User: The target is a DUF806 family protein from Lactobacillaceae.

Target sequence: MVILIKLPVTQVYEIIKANKSSWIDGLYPENIPNIVDKSGSKTLVLITSVSEPLSGYKNDTFSEISASIQVQIFFSKTISINVLDAQLELMNLLDANGWIIATRYPNVVDPDTEQVTATFSVFKKIKIKRGN

Starting binder: SKKERKAFLEQLKELIINDMKYGRKLSDFMLLNLGIGKDIILELKLDNKKKEFEASLKFKGDSKDKKEYKEAKKDFEELFRDLRKAYREILKEQ

Folding the sequences together gives this model.
Amino acid sequence: MVILIKLPVTQVYEIIKANKSSWIDGLYPENIPNIVDKSGSKTLVLITSVSEPLSGYKNDTFSEISASIQVQIFFSKTISINVLDAQLELMNLLDANGWIIATRYPNVVDPDTEQVTATFSVFKKIKIKRGN
Amino acid sequence: SKKERKAFLEQLKELIINDMKYGRKLSDFMLLNLGIGKDIILELKLDNKKKEFEASLKFKGDSKDKKEYKEAKKDFEELFRDLRKAYREILKEQ
Repeated sequence: MVILIKLPVTQVYEIIKANKSSWIDGLYPENIPNIVDKSGSKTLVLITSVSEPLSGYKNDTFSEISASIQVQIFFSKTISINVLDAQLELMNLLDANGWIIATRYPNVVDPDTEQVTATFSVFKKIKIKRGN
Repeated sequence: SKKERKAFLEQLKELIINDMKYGRKLSDFMLLNLGIGKDIILELKLDNKKKEFEASLKFKGDSKDKKEYKEAKKDFEELFRDLRKAYREILKEQ
């Protein structure tokens, strides 16, 4: 059996995609394409790689990588579910799959459209080990 | 050790190459920020529309002056050349 280890953004994307709840209208790694309607009619989730923090987390030698991934939820203006519950659903899902919840940011409300954006980040160390 | 570093970079290369193929289906580009070792951050950006590959190392604080970092940089530059070649080959298969 061949085990394929995937890069961090792809891991997060696949975890969310495999368990995608009906309230997510679109799920995008890296960027949301220009053709996608961003007017606030749809709930979109964006997964991006972010810079590692300077502090604390040290990888052993050249045997592991670490990555921080940001998840942003751009809620539709017509969202019918609780915003916090939706965010907790994704945070709990990633936590159950080995991602440490690093930071939850305050929600941002667009002053013109009243569209809500929720943002959190997750962190993981991934061991890259050669077998003999 | 240098042997362990080279083995690590070969596995990392394989992971990135496999994800290049998958990522082209999902996005117009791939962004990667990976912590490696104590003080190294590897950054990659692939732009599938412009067919461009960018790669760089960043380091935290004074680590850029360490002998180990300077030696590892040569191995990372070889990795970047191999990745750029693989990316161009993947693009030709379109």

All structures and binding effects here are computed predictions, with no experimental measurements behind them.

What happens with glutamate in place of the binder's Asp19?

Reply: Asp19, in the first helix, rests against the target's Leu7 and hydrogen-bonds to its Thr10. The mutant outperforms the start in silico and becomes the working design. Glu19 keeps both contacts, and the binder's Ile41 now meets the target's Pro53. The longer side chain may reach Thr10 more comfortably.

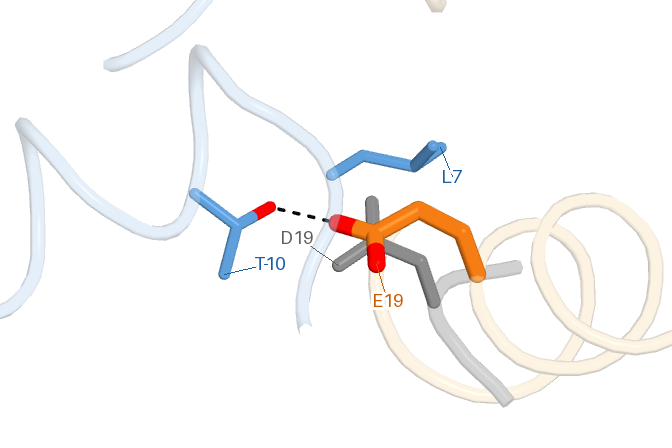
Glutamate in place of Asp19 beside the target's Leu7 and Thr10, with the old side chain gray, the new one orange and target residues blue. Here and below, any dashes link polar atoms that lie close in one sampled model; the text counts only contacts that most of the models share.

User: What about glutamine in place of Asn33, with serine in place of Gly37?

Reply: Both lie in the binder's first strand. Asn33 sits against the target's Ser49, Val50 and Ser51, while Gly37 grazes its Gly56, Tyr57, Thr61 and Glu64. The predicted effect is strongly negative, and the binder cannot be placed reliably. Larger side chains may crowd this strand, but neither mutation can be singled out.

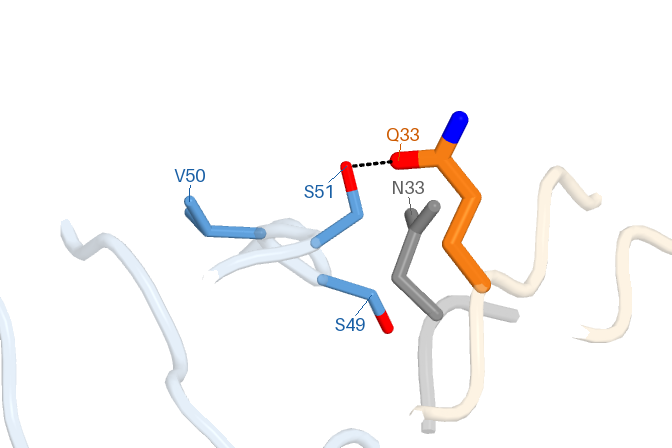
Glutamine in place of Asn33, near the target's Ser49, Val50 and Ser51.

User: And glycine in place of Asp39?

Reply: This binder loop residue has no lasting contact with the target. The mutant is a better predicted binder and becomes the working design. The backbones of binder residues 37 to 39 now hydrogen-bond to that of the target's Tyr57, and Glu19 bonds to the target's Leu7 backbone, though a few other contacts lapse. Glycine's flexibility probably lets the loop settle against the target.

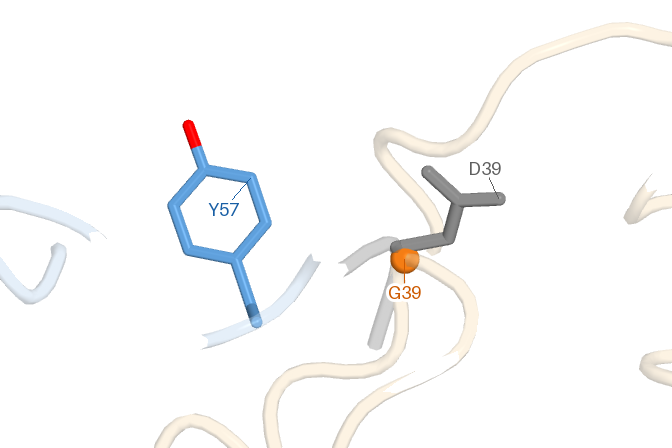
Glycine in place of Asp39, with the target's Tyr57.

User: How does phenylalanine in place of Arg5 fare?

Reply: Arg5, in the binder's first helix, leans on the target's Phe62. The design underperforms badly in silico. Phe5 touches the same ring, so the contacts leave the drop unexplained.

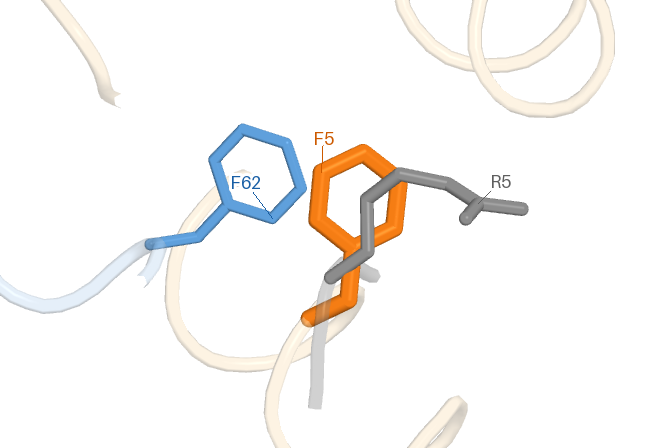
Phenylalanine in place of Arg5, beside the target's Phe62.

User: Suppose the binder has glycine in place of Lys38 and tyrosine in place of Lys64?

Reply: Lys38, in the loop, hydrogen-bonds to the backbone of the target's Tyr57, Asn59 and Asp60 and lies against its Phe62. Lys64, in the second helix, has no regular target partner. This is a much poorer predicted binder. Gly38 bonds through its backbone to the target's Thr61, the loop lets go of Tyr57, and Tyr64 finds no steady contact. The rearranged loop may be costly, but the two mutations cannot be separated here.

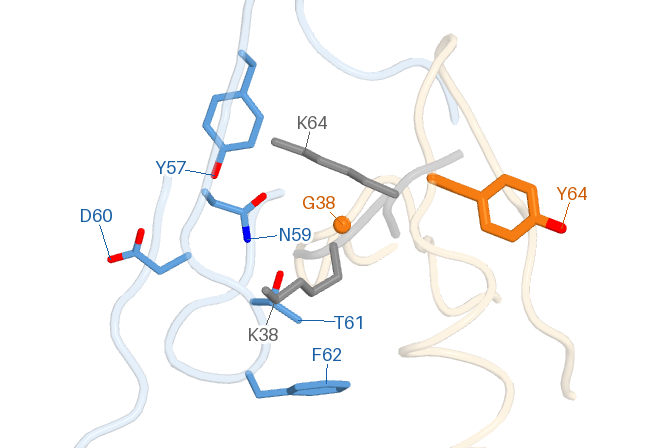
Glycine in place of Lys38 and tyrosine in place of Lys64, with the target's Tyr57 and Asn59 to Phe62.

User: What if glycine in place of Lys38 comes with arginine in place of Glu43?

Reply: Lys38 starts with those same contacts, and Glu43, in the binder's second strand, just brushes the target's Ser51. The predicted effect is positive, and both mutations enter the working design. Gly38 only skims the target, Arg43 has no stable partner, and the Tyr57 bonds again disappear. However, the binder's Asp62 and Asp65 form salt bridges with the target's Lys58, and its Phe76 regains the target's Phe62. These gains may explain the result, though neither mutation alone can be credited.

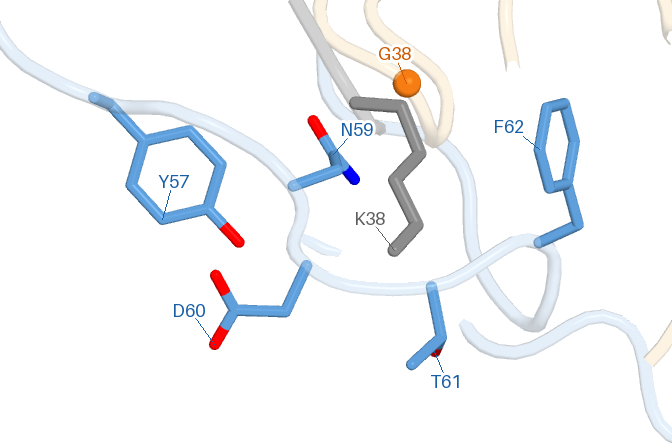
Glycine in place of Lys38, with the target's Tyr57 and Asn59 to Phe62.

User: What does glutamine in place of Phe8 do?

Reply: From the binder's first helix, Phe8 nestles among the target's Phe62, Ser63, Glu64, Ile65 and Ile128. The mutant underperforms by a wide margin in silico. Gln8 hydrogen-bonds to the Phe62 backbone but reaches neither isoleucine. A polar amide is probably a poor substitute for a ring in this largely hydrophobic patch.

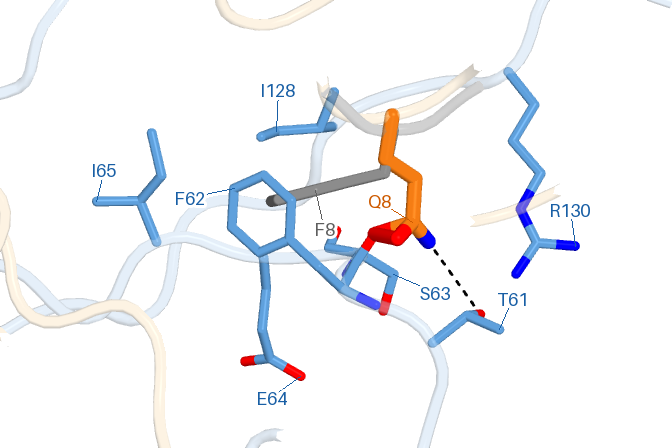
Glutamine in place of Phe8, with the target's Thr61 to Ile65, Ile128 and Arg130.

User: And aspartate in place of Gly37?

Reply: The binder's Gly37 now lightly touches the target's Asn59, Thr61 and Phe62. The predicted effect is sharply negative, with no dependable bound arrangement. As the earlier serine design also hints, this position may lack room for a side chain or need glycine's backbone freedom.

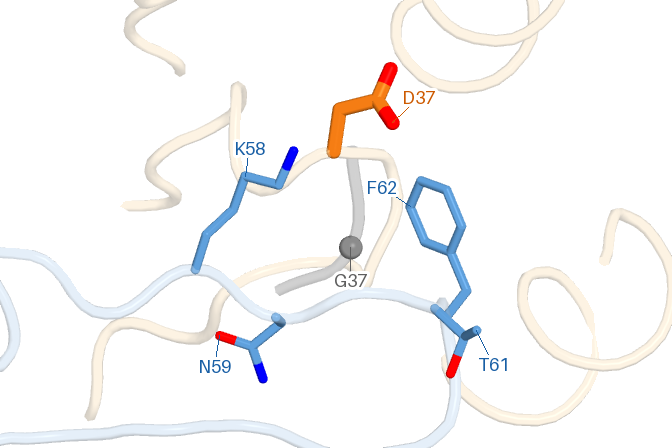
Aspartate in place of Gly37, laid onto the earlier design's pose near the target's Lys58, Asn59, Thr61 and Phe62.

User: How about phenylalanine in place of Arg5, plus glutamine in place of Asn18?

Reply: Arg5 still rests on the target's Phe62, while Asn18, in the same binder helix, makes no consistent contact. The result is a far poorer predicted binder. Phe5 stays on Phe62, the binder's Phe76 leaves it, and Gln18 grazes the target's Leu4. Given its earlier showing alone, Phe5 is the likelier cause.

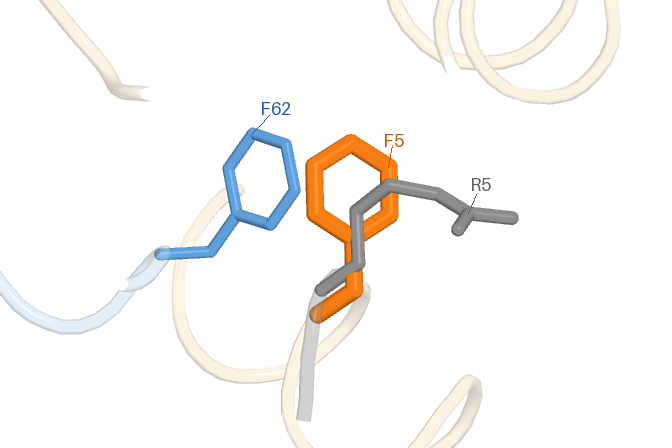
Phenylalanine in place of Arg5, next to the target's Phe62.

User: And phenylalanine in place of Arg5 together with aspartate in place of Gly37?

Reply: Both original binder residues touch the target's Phe62, Gly37 only faintly. The design underperforms severely in silico, and its position on the target is uncertain. Each mutation is damaging alone, so both may contribute.

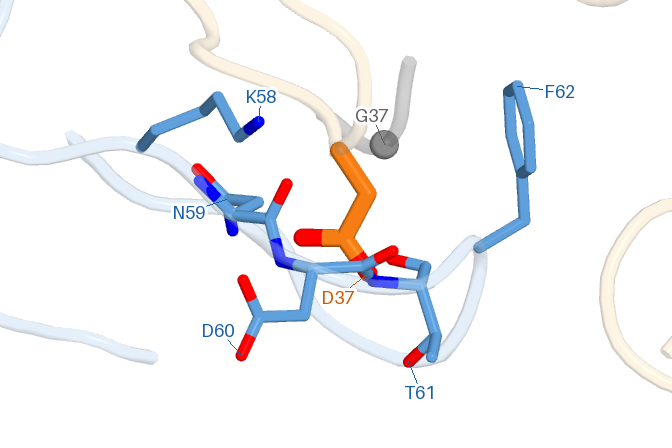
Aspartate in place of Gly37, overlaid on the earlier design's pose beside the target's Lys58 to Phe62.

User: What about valine in place of Gln11?

Reply: Gln11, in the binder's first helix, lies against the target's Arg130. The predicted effect is neutral, so the working design stays. Val11 touches both Arg130 and Ile128 of the target, while the binder's Leu31 loses its backbone bond to the target's Glu30. The gain and loss may cancel.

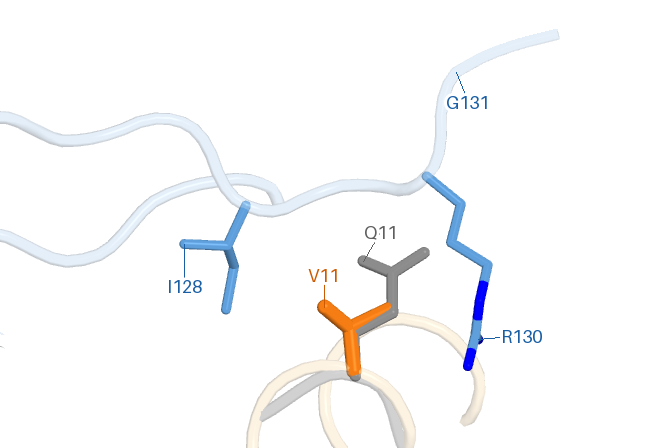
Valine in place of Gln11, with the target's Ile128, Arg130 and Gly131.

User: What comes of phenylalanine in place of Arg5 with arginine in place of Leu31?

Reply: Arg5 contacts the target's Phe62, and Leu31, in the binder's first strand, makes that backbone bond to Glu30. This is a poorer predicted binder. Both new residues keep those contacts, but the binder's Glu68 and Phe76 come away from the target's Phe62, perhaps disturbed by Phe5.

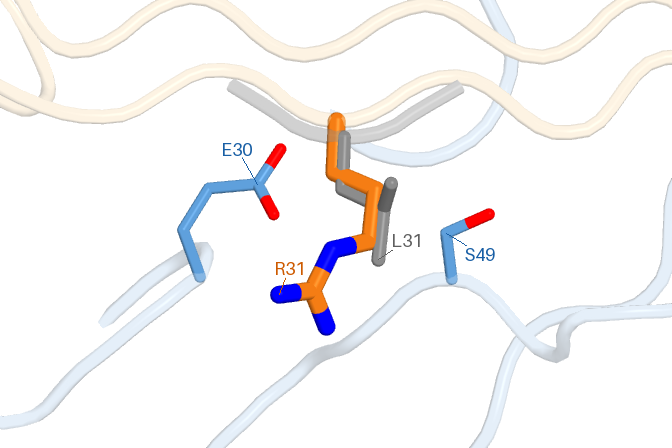
Arginine in place of Leu31, near the target's Glu30 and Ser49.

User: And arginine in place of Leu31 alone?

Reply: Leu31 holds the target's Glu30 through its backbone. The design performs about level in silico and is not kept. Arg31 preserves the bond, which needs no particular side chain, though salt bridges to the target's Arg130 and Lys58 drop out elsewhere. This points to Phe5 as the problem in the preceding pair.

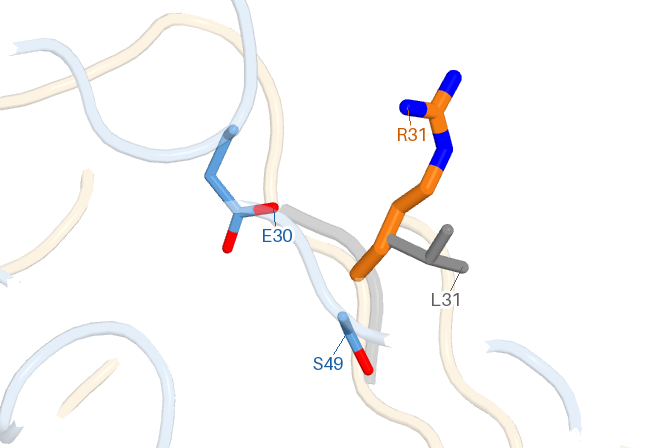
Arginine in place of Leu31, with the target's Glu30 and Ser49.

User: What happens with glutamate in place of Ala7?

Reply: Ala7, in the binder's first helix, has no persistent target contact. Predicted binding is essentially unchanged, and the working design stands. Glu7 only brushes the target's Lys129, probably too loosely for the opposite charges to help.

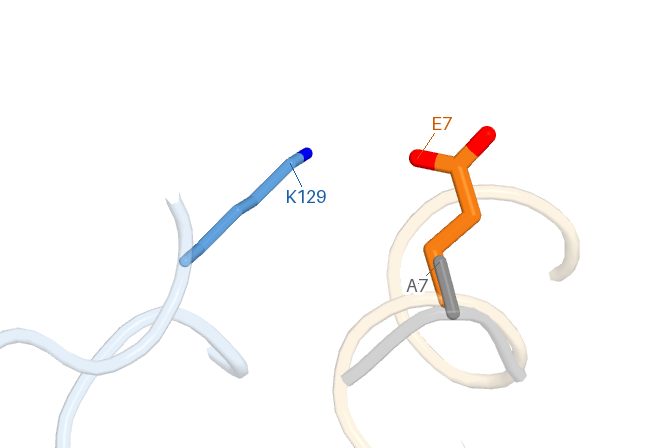
Glutamate in place of Ala7, near the target's Lys129.

User: How does phenylalanine in place of Arg5 do by itself in the current working design?

Reply: Arg5 again starts against the target's Phe62. The predicted effect is strongly negative. Phe5 keeps that contact, but the binder's Asp62 and Asp65 lose their salt bridges to the target's Lys58. The lost contacts vary among Phe5 designs, so the cause is unclear; arginine's flexibility or charge may suit this spot better.

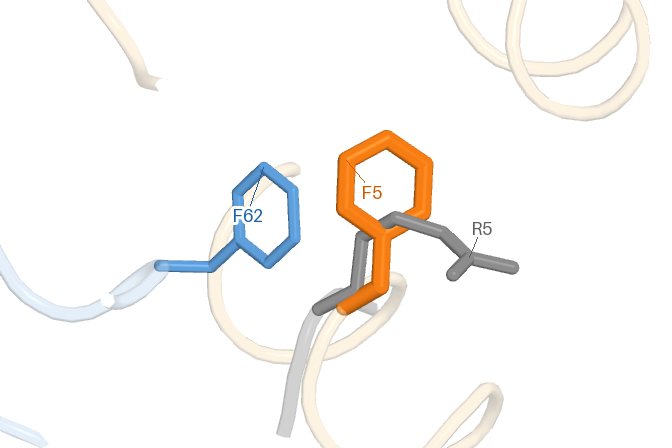
Phenylalanine in place of Arg5, against the target's Phe62.

User: And lysine in place of Arg88?

Reply: Arg88, in the binder's second helix, sits away from the target. The mutant is a comparable predicted binder and is not adopted. Lys88 keeps the charge and also makes no steady contact, which likely explains the indifference.

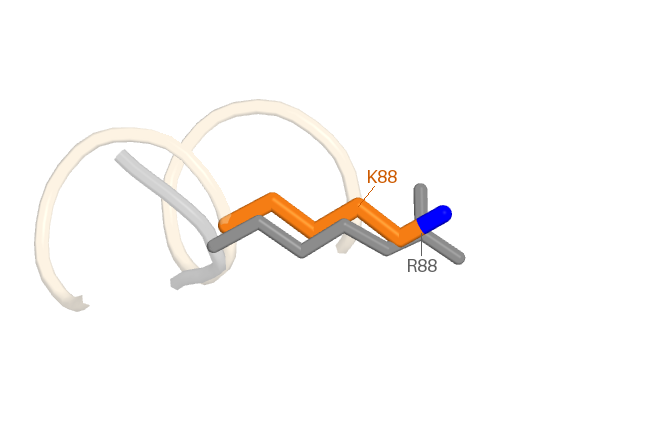
Lysine in place of Arg88, with no target residue close enough to draw.

User: What about phenylalanine in place of Glu19?

Reply: The binder's Glu19 lies against the target's Leu7 and Thr10, hydrogen-bonding to both. The design underperforms heavily in silico and yields no trustworthy complex. A bulky ring cannot make those bonds, which may be why it does worse than either acidic residue.

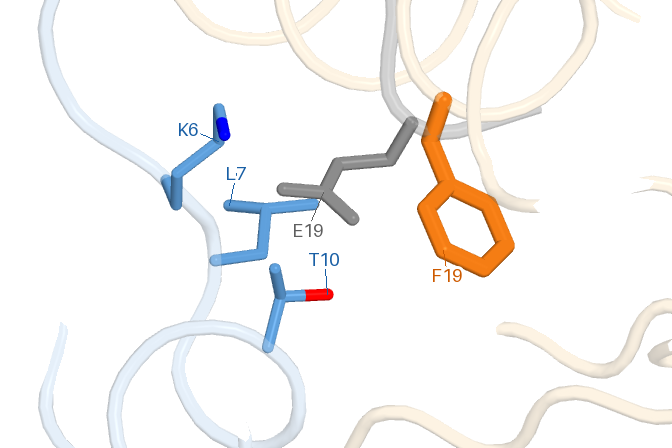
Phenylalanine in place of Glu19, laid onto the earlier design's pose by the target's Lys6, Leu7 and Thr10.

User: Which design is best overall?

Reply: The working design with Glu19, Gly38, Gly39 and Arg43 is a far better predicted binder than the start, and its interface is modelled with confidence.

Final binder: SKKERKAFLEQLKELIINEMKYGRKLSDFMLLNLGIGGGIILRLKLDNKKKEFEASLKFKGDSKDKKEYKEAKKDFEELFRDLRKAYREILKEQ

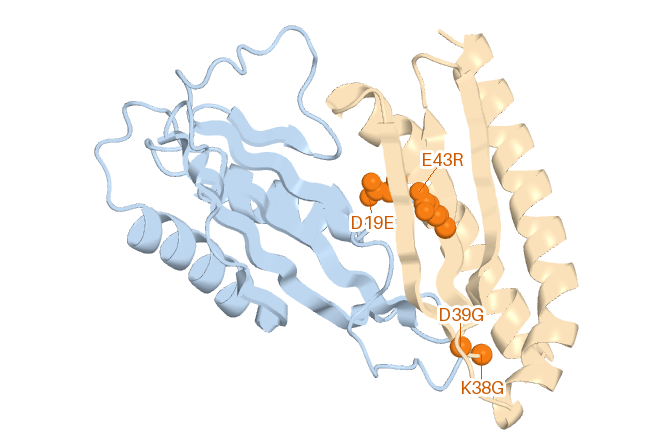
The final complex, with the target pale blue, the binder pale orange and side chains that differ from the start as orange spheres.

User: What does this target want from a binder?

Reply: The predictions favor a hydrophobic ring at binder position 8, against the target's Phe62, Ile65 and Ile128, with arginine kept at 5. They favor an acid at 19, preferably glutamate, bonding to the target's Leu7 and Thr10. The binder's first strand also carries the interface, with Asn33 at the target's Ser49 and backbone bonds to its Glu30 and Ser66.

Glycine is favored at binder positions 37 and 39, while glycine at 38 is supported only alongside Arg43. In that design, the binder's Asp62 and Asp65 pair with the target's Lys58. Binder positions 7, 11, 31 and 88 tolerate the mutations tried. The predictions argue against phenylalanine at 5 or 19, glutamine at 8 and, probably, any side chain at 37.